Researcher: The target is a WYL domain-containing protein from Eubacteriales.

Target sequence: MKVLRKPIEAIVFFDLEGNPVPVRFRYLDDRSELITVKVDRVIKKELDKFAGNRMLKFTCQTRIGNLVKPFELRFEIDTSRWYIYKI

Starting nanobody, numbered sequentially along the chain: QVQLVESGGALVQPGGSLRLSCAASGFTSSIRVTRWYRQAPGKEREWVAGIDLRSGSTSYEDSVEGRFTISRDDARNTVYLQMNSLKPEDTAVYYCAAIERTLDFSQRRYWGQGTQVTVSS

The two are predicted to dock like this:
Amino acid sequence: MKVLRKPIEAIVFFDLEGNPVPVRFRYLDDRSELITVKVDRVIKKELDKFAGNRMLKFTCQTRIGNLVKPFELRFEIDTSRWYIYKI
Amino acid sequence: QVQLVESGGALVQPGGSLRLSCAASGFTSSIRVTRWYRQAPGKEREWVAGIDLRSGSTSYEDSVEGRFTISRDDARNTVYLQMNSLKPEDTAVYYCAAIERTLDFSQRRYWGQGTQVTVSS
Repeated sequence: MKVLRKPIEAIVFFDLEGNPVPVRFRYLDDRSELITVKVDRVIKKELDKFAGNRMLKFTCQTRIGNLVKPFELRFEIDTSRWYIYKI
Repeated sequence: QVQLVESGGALVQPGGSLRLSCAASGFTSSIRVTRWYRQAPGKEREWVAGIDLRSGSTSYEDSVEGRFTISRDDARNTVYLQMNSLKPEDTAVYYCAAIERTLDFSQRRYWGQGTQVTVSS
């Protein structure tokens, strides 16, 4: 599993209570290819307050054919920015 | 919606240089990335270089890094590939591709017609 901390664009569903649920995201890879990933499942959501910076950590999975690939997304609460942390 | 035209391909000797151009027209403001590809006879098309038009960040395939430079002129909606120290194995039709980003995360890829580069003594 690779640790990236890369800014991403995300499509996010917010429920009636204002809780974000990531649906899809995209990023540029190291070959300048625009990659879109579906969030097929959110396994776990945790609040992280490292150094006063509040982040929601989403442990997620995507399915590519028969392969299930885990990854971690983070939502920075104070800025509304999304990041991919692990692929 | 977006049209790409490559130019600059030519016959050159080994060790020579060429600059390819990829001129974009149409609704070019939605283009996020321009990438160069090449295809030698009987081979699959391979990625060569890319540029993120928002950040200016560039990337290169290993065999061309240090010899090729991708750049842009935003005023002319044109991306360039400067090719130095050309080798016979660089002989190919070179294509540019533009990747459009959309709000629904669908994406479209536009291709130019290609420009022939031949490196031969």

Modeller: All the structures and binding outcomes here come from computation, and none from measurement.

Researcher: Round 1 makes S59W+F105E in the nanobody. What happens?

Modeller: Predicted affinity decreases sharply. In the starting design, S59 rests against target R31 and hydrogen-bonds to target S32, while F105 in CDR3 nestles among target strand residues E9, A10, I11, R24, F25, R26 and T36. The variant cannot be placed reliably. Burying a charge where that ring sat is probably costly, though the bulky tryptophan may contribute.

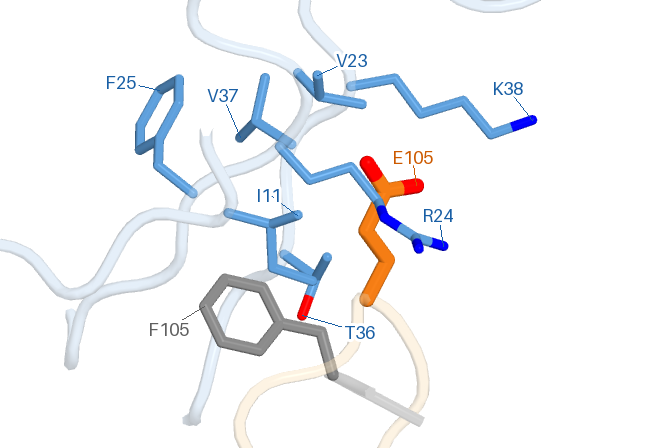
F105E laid onto the earlier pose near target I11, R24, F25 and T36, with the old side chain gray, the new one orange and target residues blue. Here and below, any dashes link polar atoms that lie close in one sampled model; the text follows the consensus of the predictions, so the two can differ.

Researcher: How does V33Q fare in round 2?

Modeller: It is computed to be strongly unfavorable. V33 in CDR1 sits against target L28 and S32, and with glutamine no dependable binding mode emerges. A longer, polar side chain probably fits poorly beside that leucine. The template, meaning the best design so far, remains the starting sequence.

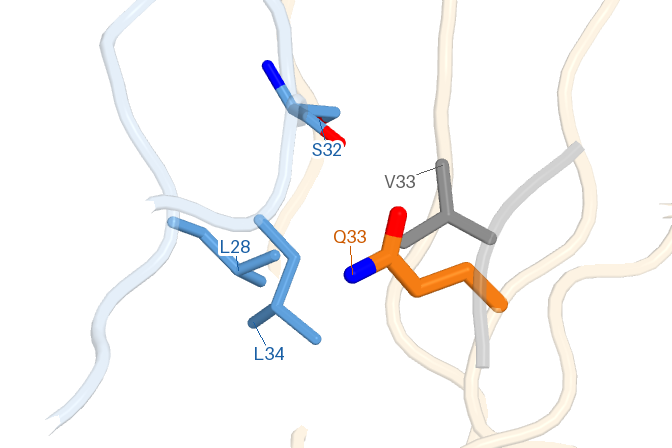
V33Q beside target L28, S32 and L34.

Researcher: Round 3 tries S59D+F105I.

Modeller: The pair is predicted to destabilize the complex severely. Its placement is too uncertain to show new contacts. Isoleucine keeps position 105 hydrophobic but may fill the site less well than a flat ring. Aspartate could also disturb the contacts of S59 with target R31 and S32.

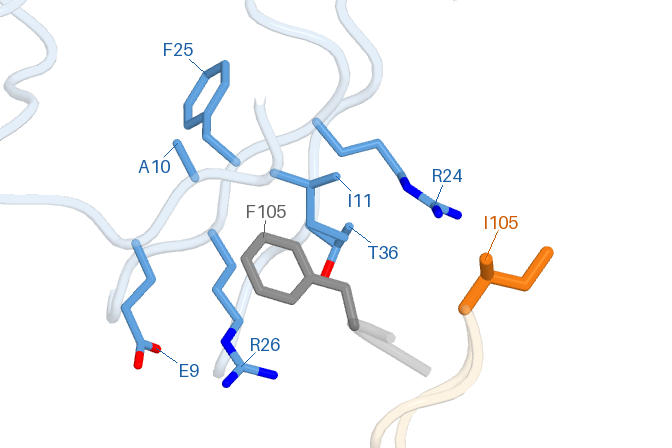
F105I laid onto the earlier pose, among target I11, R24, F25 and R26.

Researcher: And R101D in round 4?

Modeller: That change is expected to enhance affinity. R101 in CDR3 forms a salt bridge with target E9 but lies close to the positive target R26. D101 pairs with R26 instead, plausibly turning repulsion into attraction. Binder D104 and Q107 gain hydrogen bonds to target R24 and T36, respectively, although binder T102 loses its backbone bond to target R26. The template now carries R101D.

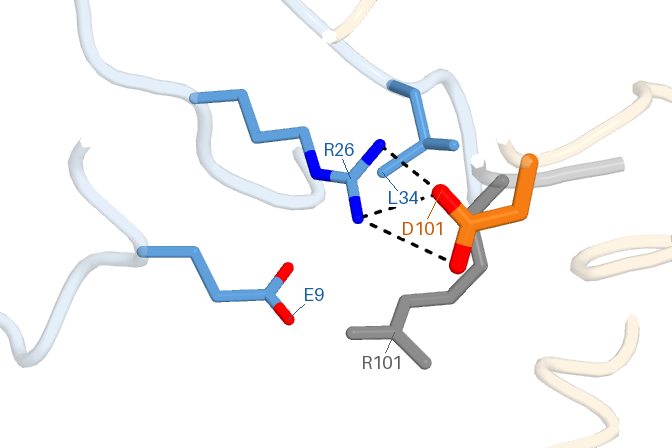
R101D with target E9, R26 and L34.

Researcher: What does R32K+F105R do in round 5?

Modeller: It is predicted to be highly damaging. In the template, binder R32 forms a salt bridge with target E9 and leans on target L34. The variant has no trustworthy pose. Lysine preserves the charge at 32, whereas arginine at 105 would bring a new positive charge near target R24 and R26, a possible source of repulsion.

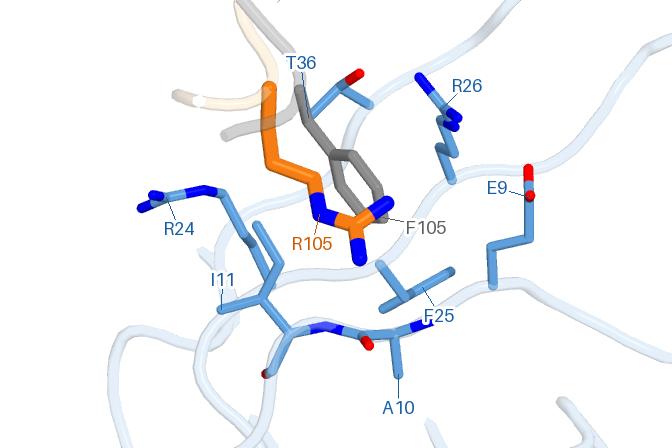
F105R laid onto the earlier pose, near target E9, I11, R24 and R26.

Researcher: Round 6 combines R32Y+D101R.

Modeller: Predicted affinity decreases. Y32 hydrogen-bonds to target E9 and lies against E9, R26, L28 and L34. R101 regains its bridge to target E9, but gives up the pairing with target R26 and again faces a like charge. That may outweigh anything the tyrosine adds, so the template keeps D101.

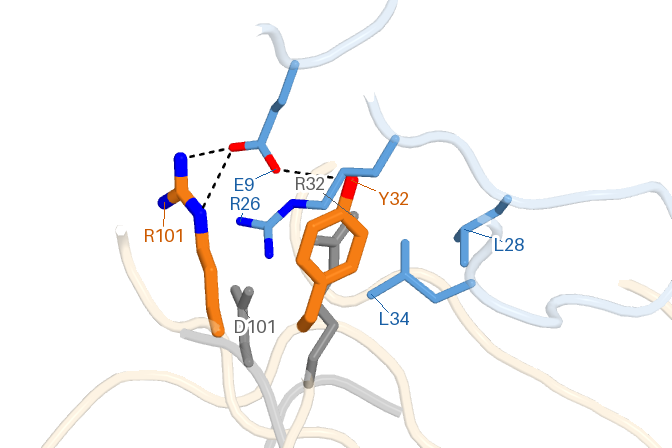
R32Y+D101R with target E9, R26, L28 and L34.

Researcher: What about G50S in round 7?

Modeller: It is computed to be unfavorable. G50 in CDR2 only grazes target S32. Serine adds a hydrogen bond to the backbone of target R31, but binder framework residue W47 loses its own bond there, and binder V33 loses contact with target S32. Even a small side chain seems to displace its neighbors.

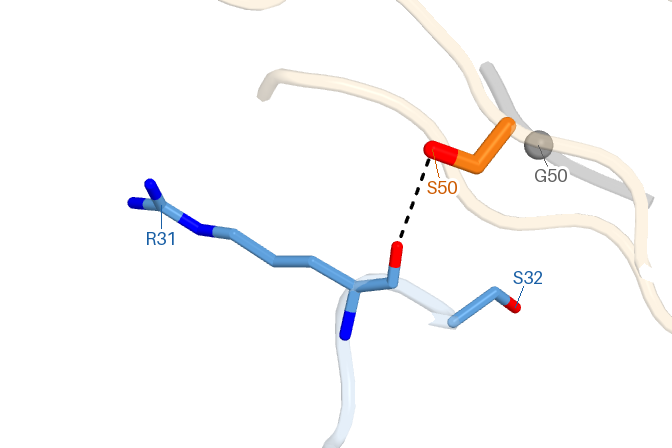
G50S beside target R31 and S32.

Researcher: Round 8 makes R32K+F105Y.

Modeller: Together they are expected to reduce affinity greatly. Both changes are conservative, yet no convincing complex results. The added hydroxyl may not fit where F105 meets the target strands, or lysine may not reproduce the contacts of arginine with target E9 and L34. This round cannot separate the two.

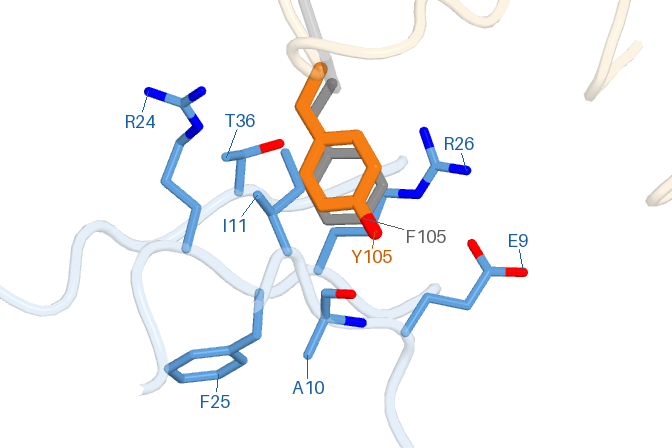
F105Y among target A10, I11, R24 and F25.

Researcher: How does D101Y+Q107S compare in round 9?

Modeller: It is predicted to destabilize the complex. Y101 rests on target R26 but cannot form the salt bridge. Q107 hydrogen-bonds to target T36 and the backbone of target L34, whereas the shorter serine scarcely reaches T36. Losing polar links at both positions is the likely cost.

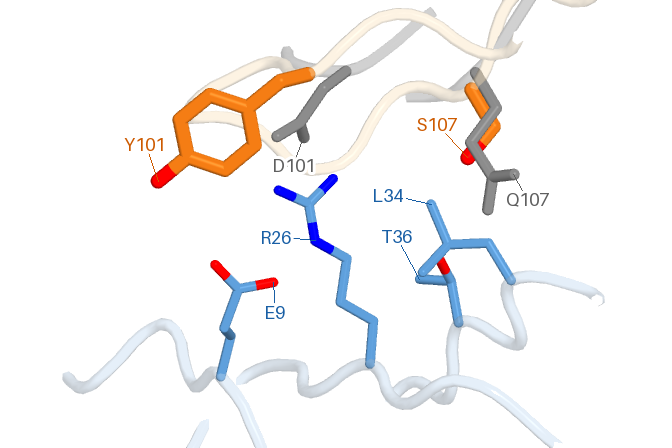
D101Y+Q107S with target R26, L34 and T36.

Researcher: Round 10 brings I99D+R109Y.

Modeller: This pair is predicted to be advantageous. I99 only brushes target E33 and L34, while D99 packs against L34 and hydrogen-bonds to its backbone. Y109 gives up the salt bridge of R109 with target E33 and makes little contact. Binder R35 also loses its bridge to E33, and its hydrogen bond moves from the backbone of target R31 to that of target S32. The new bond to the strand may compensate for the lost charge pairs. Both changes enter the template.

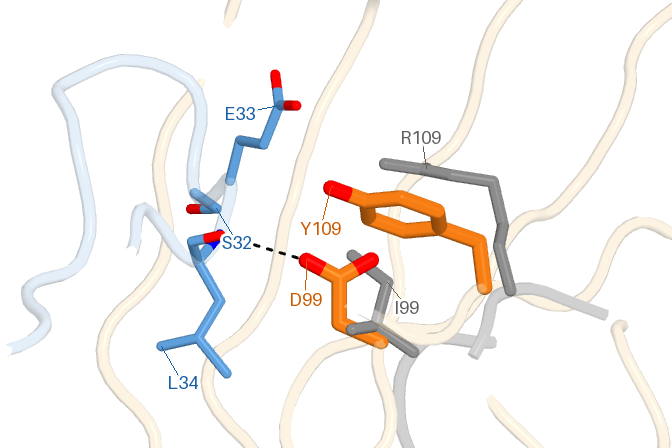
I99D+R109Y along target S32, E33 and L34.

Researcher: What follows from R35S+D101G in round 11?

Modeller: Predicted affinity decreases steeply. In the template, R35 touches target S32 and E33, and D101 pairs with target R26. The variant's position is unresolved, but such small replacements would presumably fall short of those partners, and glycine may also loosen CDR3.

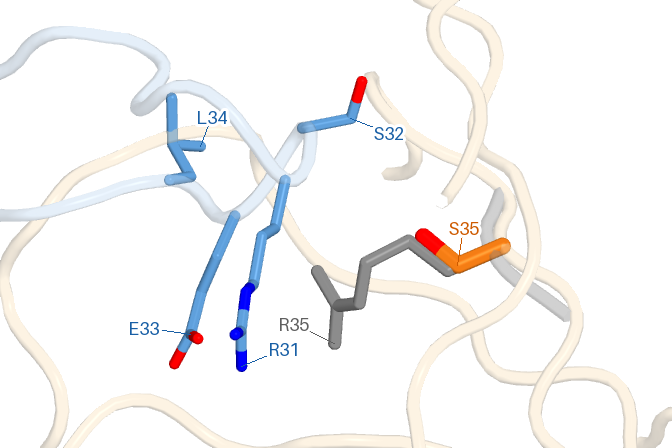
R35S laid onto the earlier pose, near target R31, S32, E33 and L34.

Researcher: Round 12 makes D99I alone.

Modeller: The reversal is expected to reduce affinity. Isoleucine cannot make the side-chain hydrogen bond to the backbone of target L34 and hardly touches that residue. Binder R35 also shifts back to target R31. Since Y109 stays in place, this comparison supports a contribution from D99 itself.

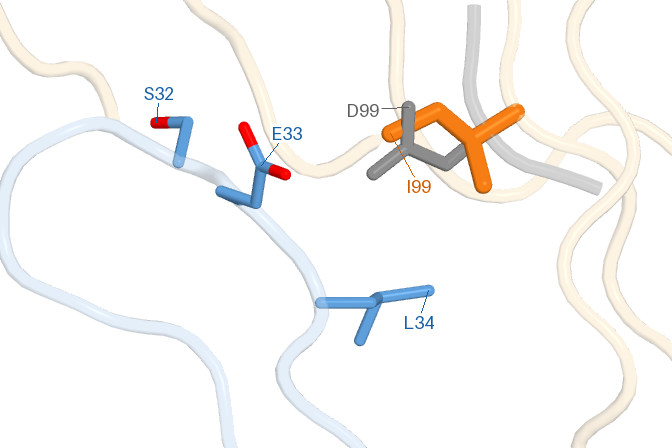
D99I beside target S32, E33 and L34.

Researcher: And D52T+F105Q in round 13?

Modeller: That is computed to be very unfavorable. D52 in CDR2 lies against target L28, and F105 occupies its site while its backbone hydrogen-bonds to target T36. No reliable arrangement appears for the variant. Polar glutamine is probably a poor substitute for the ring, though branched threonine may also interfere.

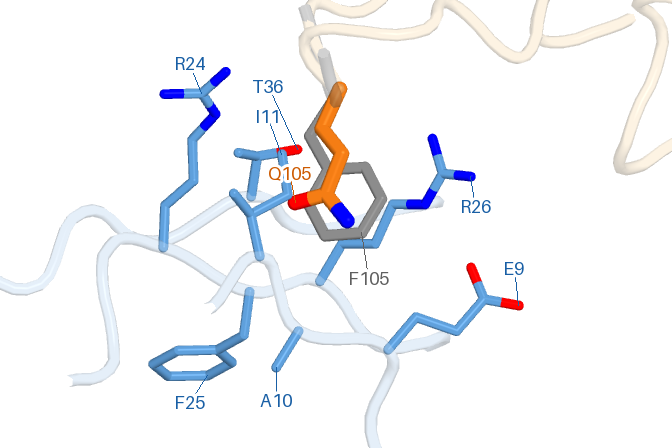
F105Q among target I11, R24, F25 and T36.

Researcher: Round 14 tries R35Y+F105V.

Modeller: The combination is predicted to be severely damaging. Without a credible pose, the reasons are inferences. Valine would cover less of the target strands than F105, and a rigid tyrosine may fail to copy the bond from R35 to the backbone of target S32.

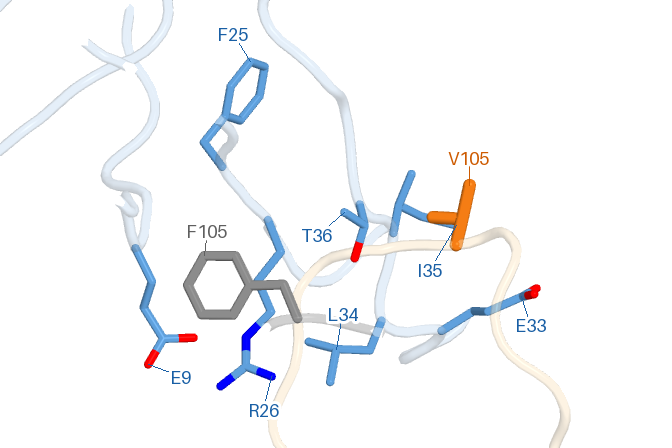
F105V laid onto the earlier pose, near target E9, F25, R26 and T36.

Researcher: What happens with F105W+Q107T in round 15?

Modeller: Predicted affinity decreases by a large margin. W105 touches the same target residues as phenylalanine. However, T107 has no stable contact, whereas Q107 reaches target L34 and T36, and binder D99 loses its hold on L34 too. Threonine may be too short, or the larger ring may push CDR3 off that strand.

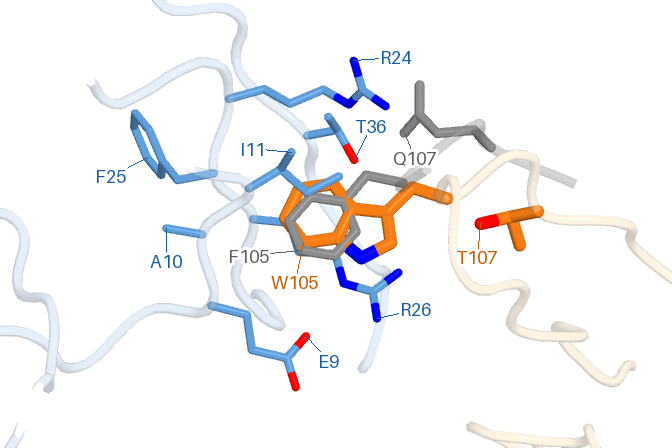
F105W+Q107T with target I11, R24, F25, R26 and T36.

Researcher: Round 16 is R32E+E100D.

Modeller: It is predicted to destabilize the complex greatly. Binder R32 pairs with target E9, while E100 only skims target R26 and L34. The variant cannot be positioned with confidence. Glutamate at 32 could repel E9, but an effect of shortening residue 100 cannot be excluded.

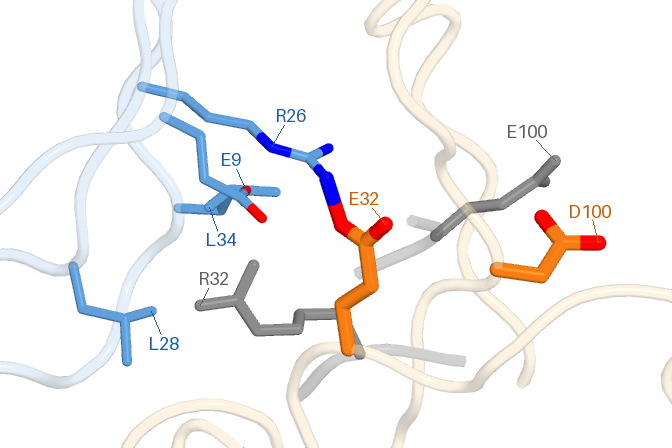
R32E+E100D with target E9, R26, L28 and L34.

Researcher: And R32E+R35H in round 17?

Modeller: That pair is computed to be unfavorable. The nanobody adopts a different pose. Instead of R32 meeting target E9 and R35 meeting target S32 and E33, E32 forms a salt bridge with target K86 and H35 rests on target P70. These contacts say little about how either residue would fit the template's site.

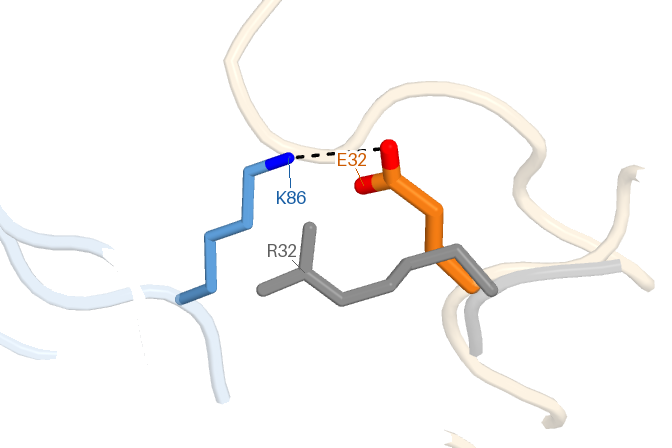
R32E near target K86, with the old binder laid onto the new pose.

Researcher: How does E100V+D101Q do in round 18?

Modeller: It is expected to reduce affinity sharply. V100 loses the faint contacts of E100, and neutral Q101 only grazes target E9 and R26, with no salt bridge. Binder Q107 also slips off target T36. Losing the bridge with little in return may matter, but the contacts do not fully explain so large a drop.

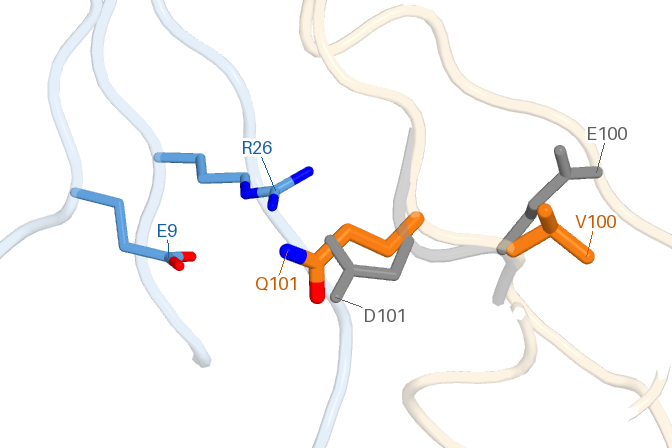
E100V+D101Q near target E9 and R26.

Researcher: Round 19 makes D101P+Q107N.

Modeller: Predicted affinity increases. P101 trades the salt bridge with target R26 for packing against target L34. N107 loses the glutamine's bond to the L34 backbone, but lies against that residue and hydrogen-bonds to target R26 and T36. Binder Y109 now bonds to the L34 backbone and binder S59 to the backbone of target D30, while binder R32 leaves target E9, R26 and L34. Proline may stiffen the loop as asparagine takes over at R26, though neither change is isolated. Both join the template.

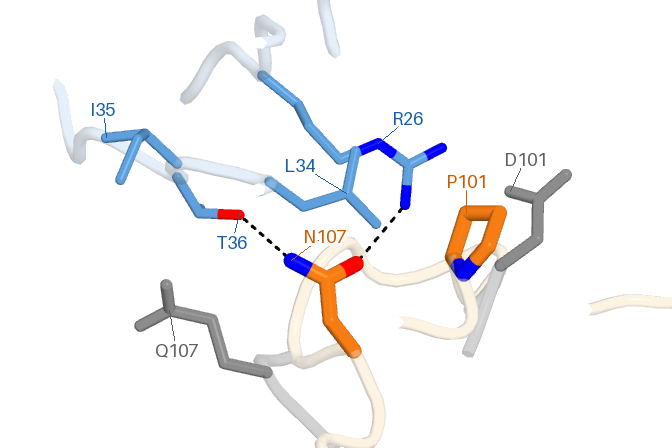
D101P+Q107N with target R26, L34, I35 and T36.

Researcher: Which design ranks highest overall?

Modeller: The round 19 design, which carries I99D+R101P+Q107N+R109Y relative to the start. It is computed to be far more favorable than the starting nanobody, with moderate confidence in its interface.

Its sequence is: QVQLVESGGALVQPGGSLRLSCAASGFTSSIRVTRWYRQAPGKEREWVAGIDLRSGSTSYEDSVEGRFTISRDDARNTVYLQMNSLKPEDTAVYYCAADEPTLDFSNRYYWGQGTQVTVSS

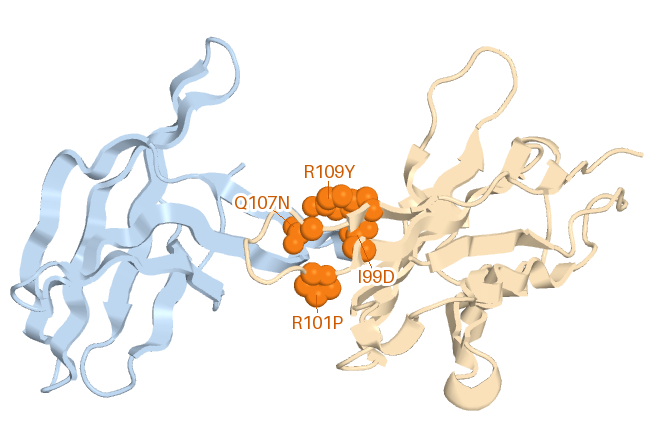
The whole final complex, with the target pale blue, the binder pale orange and side chains that differ from the start as orange spheres.

Researcher: What does this target want from a binder?

Modeller: The predictions favor a CDR3 that combines an aromatic anchor with hydrogen bonds along the target strands. Phenylalanine at binder position 105 covers target E9 to I11 and R24 to R26. Every variant replacing it ranks far lower, although each also carries a second change. Aspartate at 99 suits the backbone of target L34. At 101, aspartate is preferred to arginine beside target R26, and proline ranks higher still when paired with asparagine at 107, which bonds to target R26 and T36. Y109 adds a bond to target L34, but its own contribution is untested.

Around target L28 to E33, the predictions favor keeping the binder's compact hydrophobic V33, its long hydrogen-bonding R35, and glycine at 50, which appears to leave room for W47 to bond with target R31. They argue against glutamine at 33, serine at 50 and a positive charge at 101. More tentatively, since the evidence comes from paired changes, they also disfavor glutamate at 32 and serine or threonine at 107.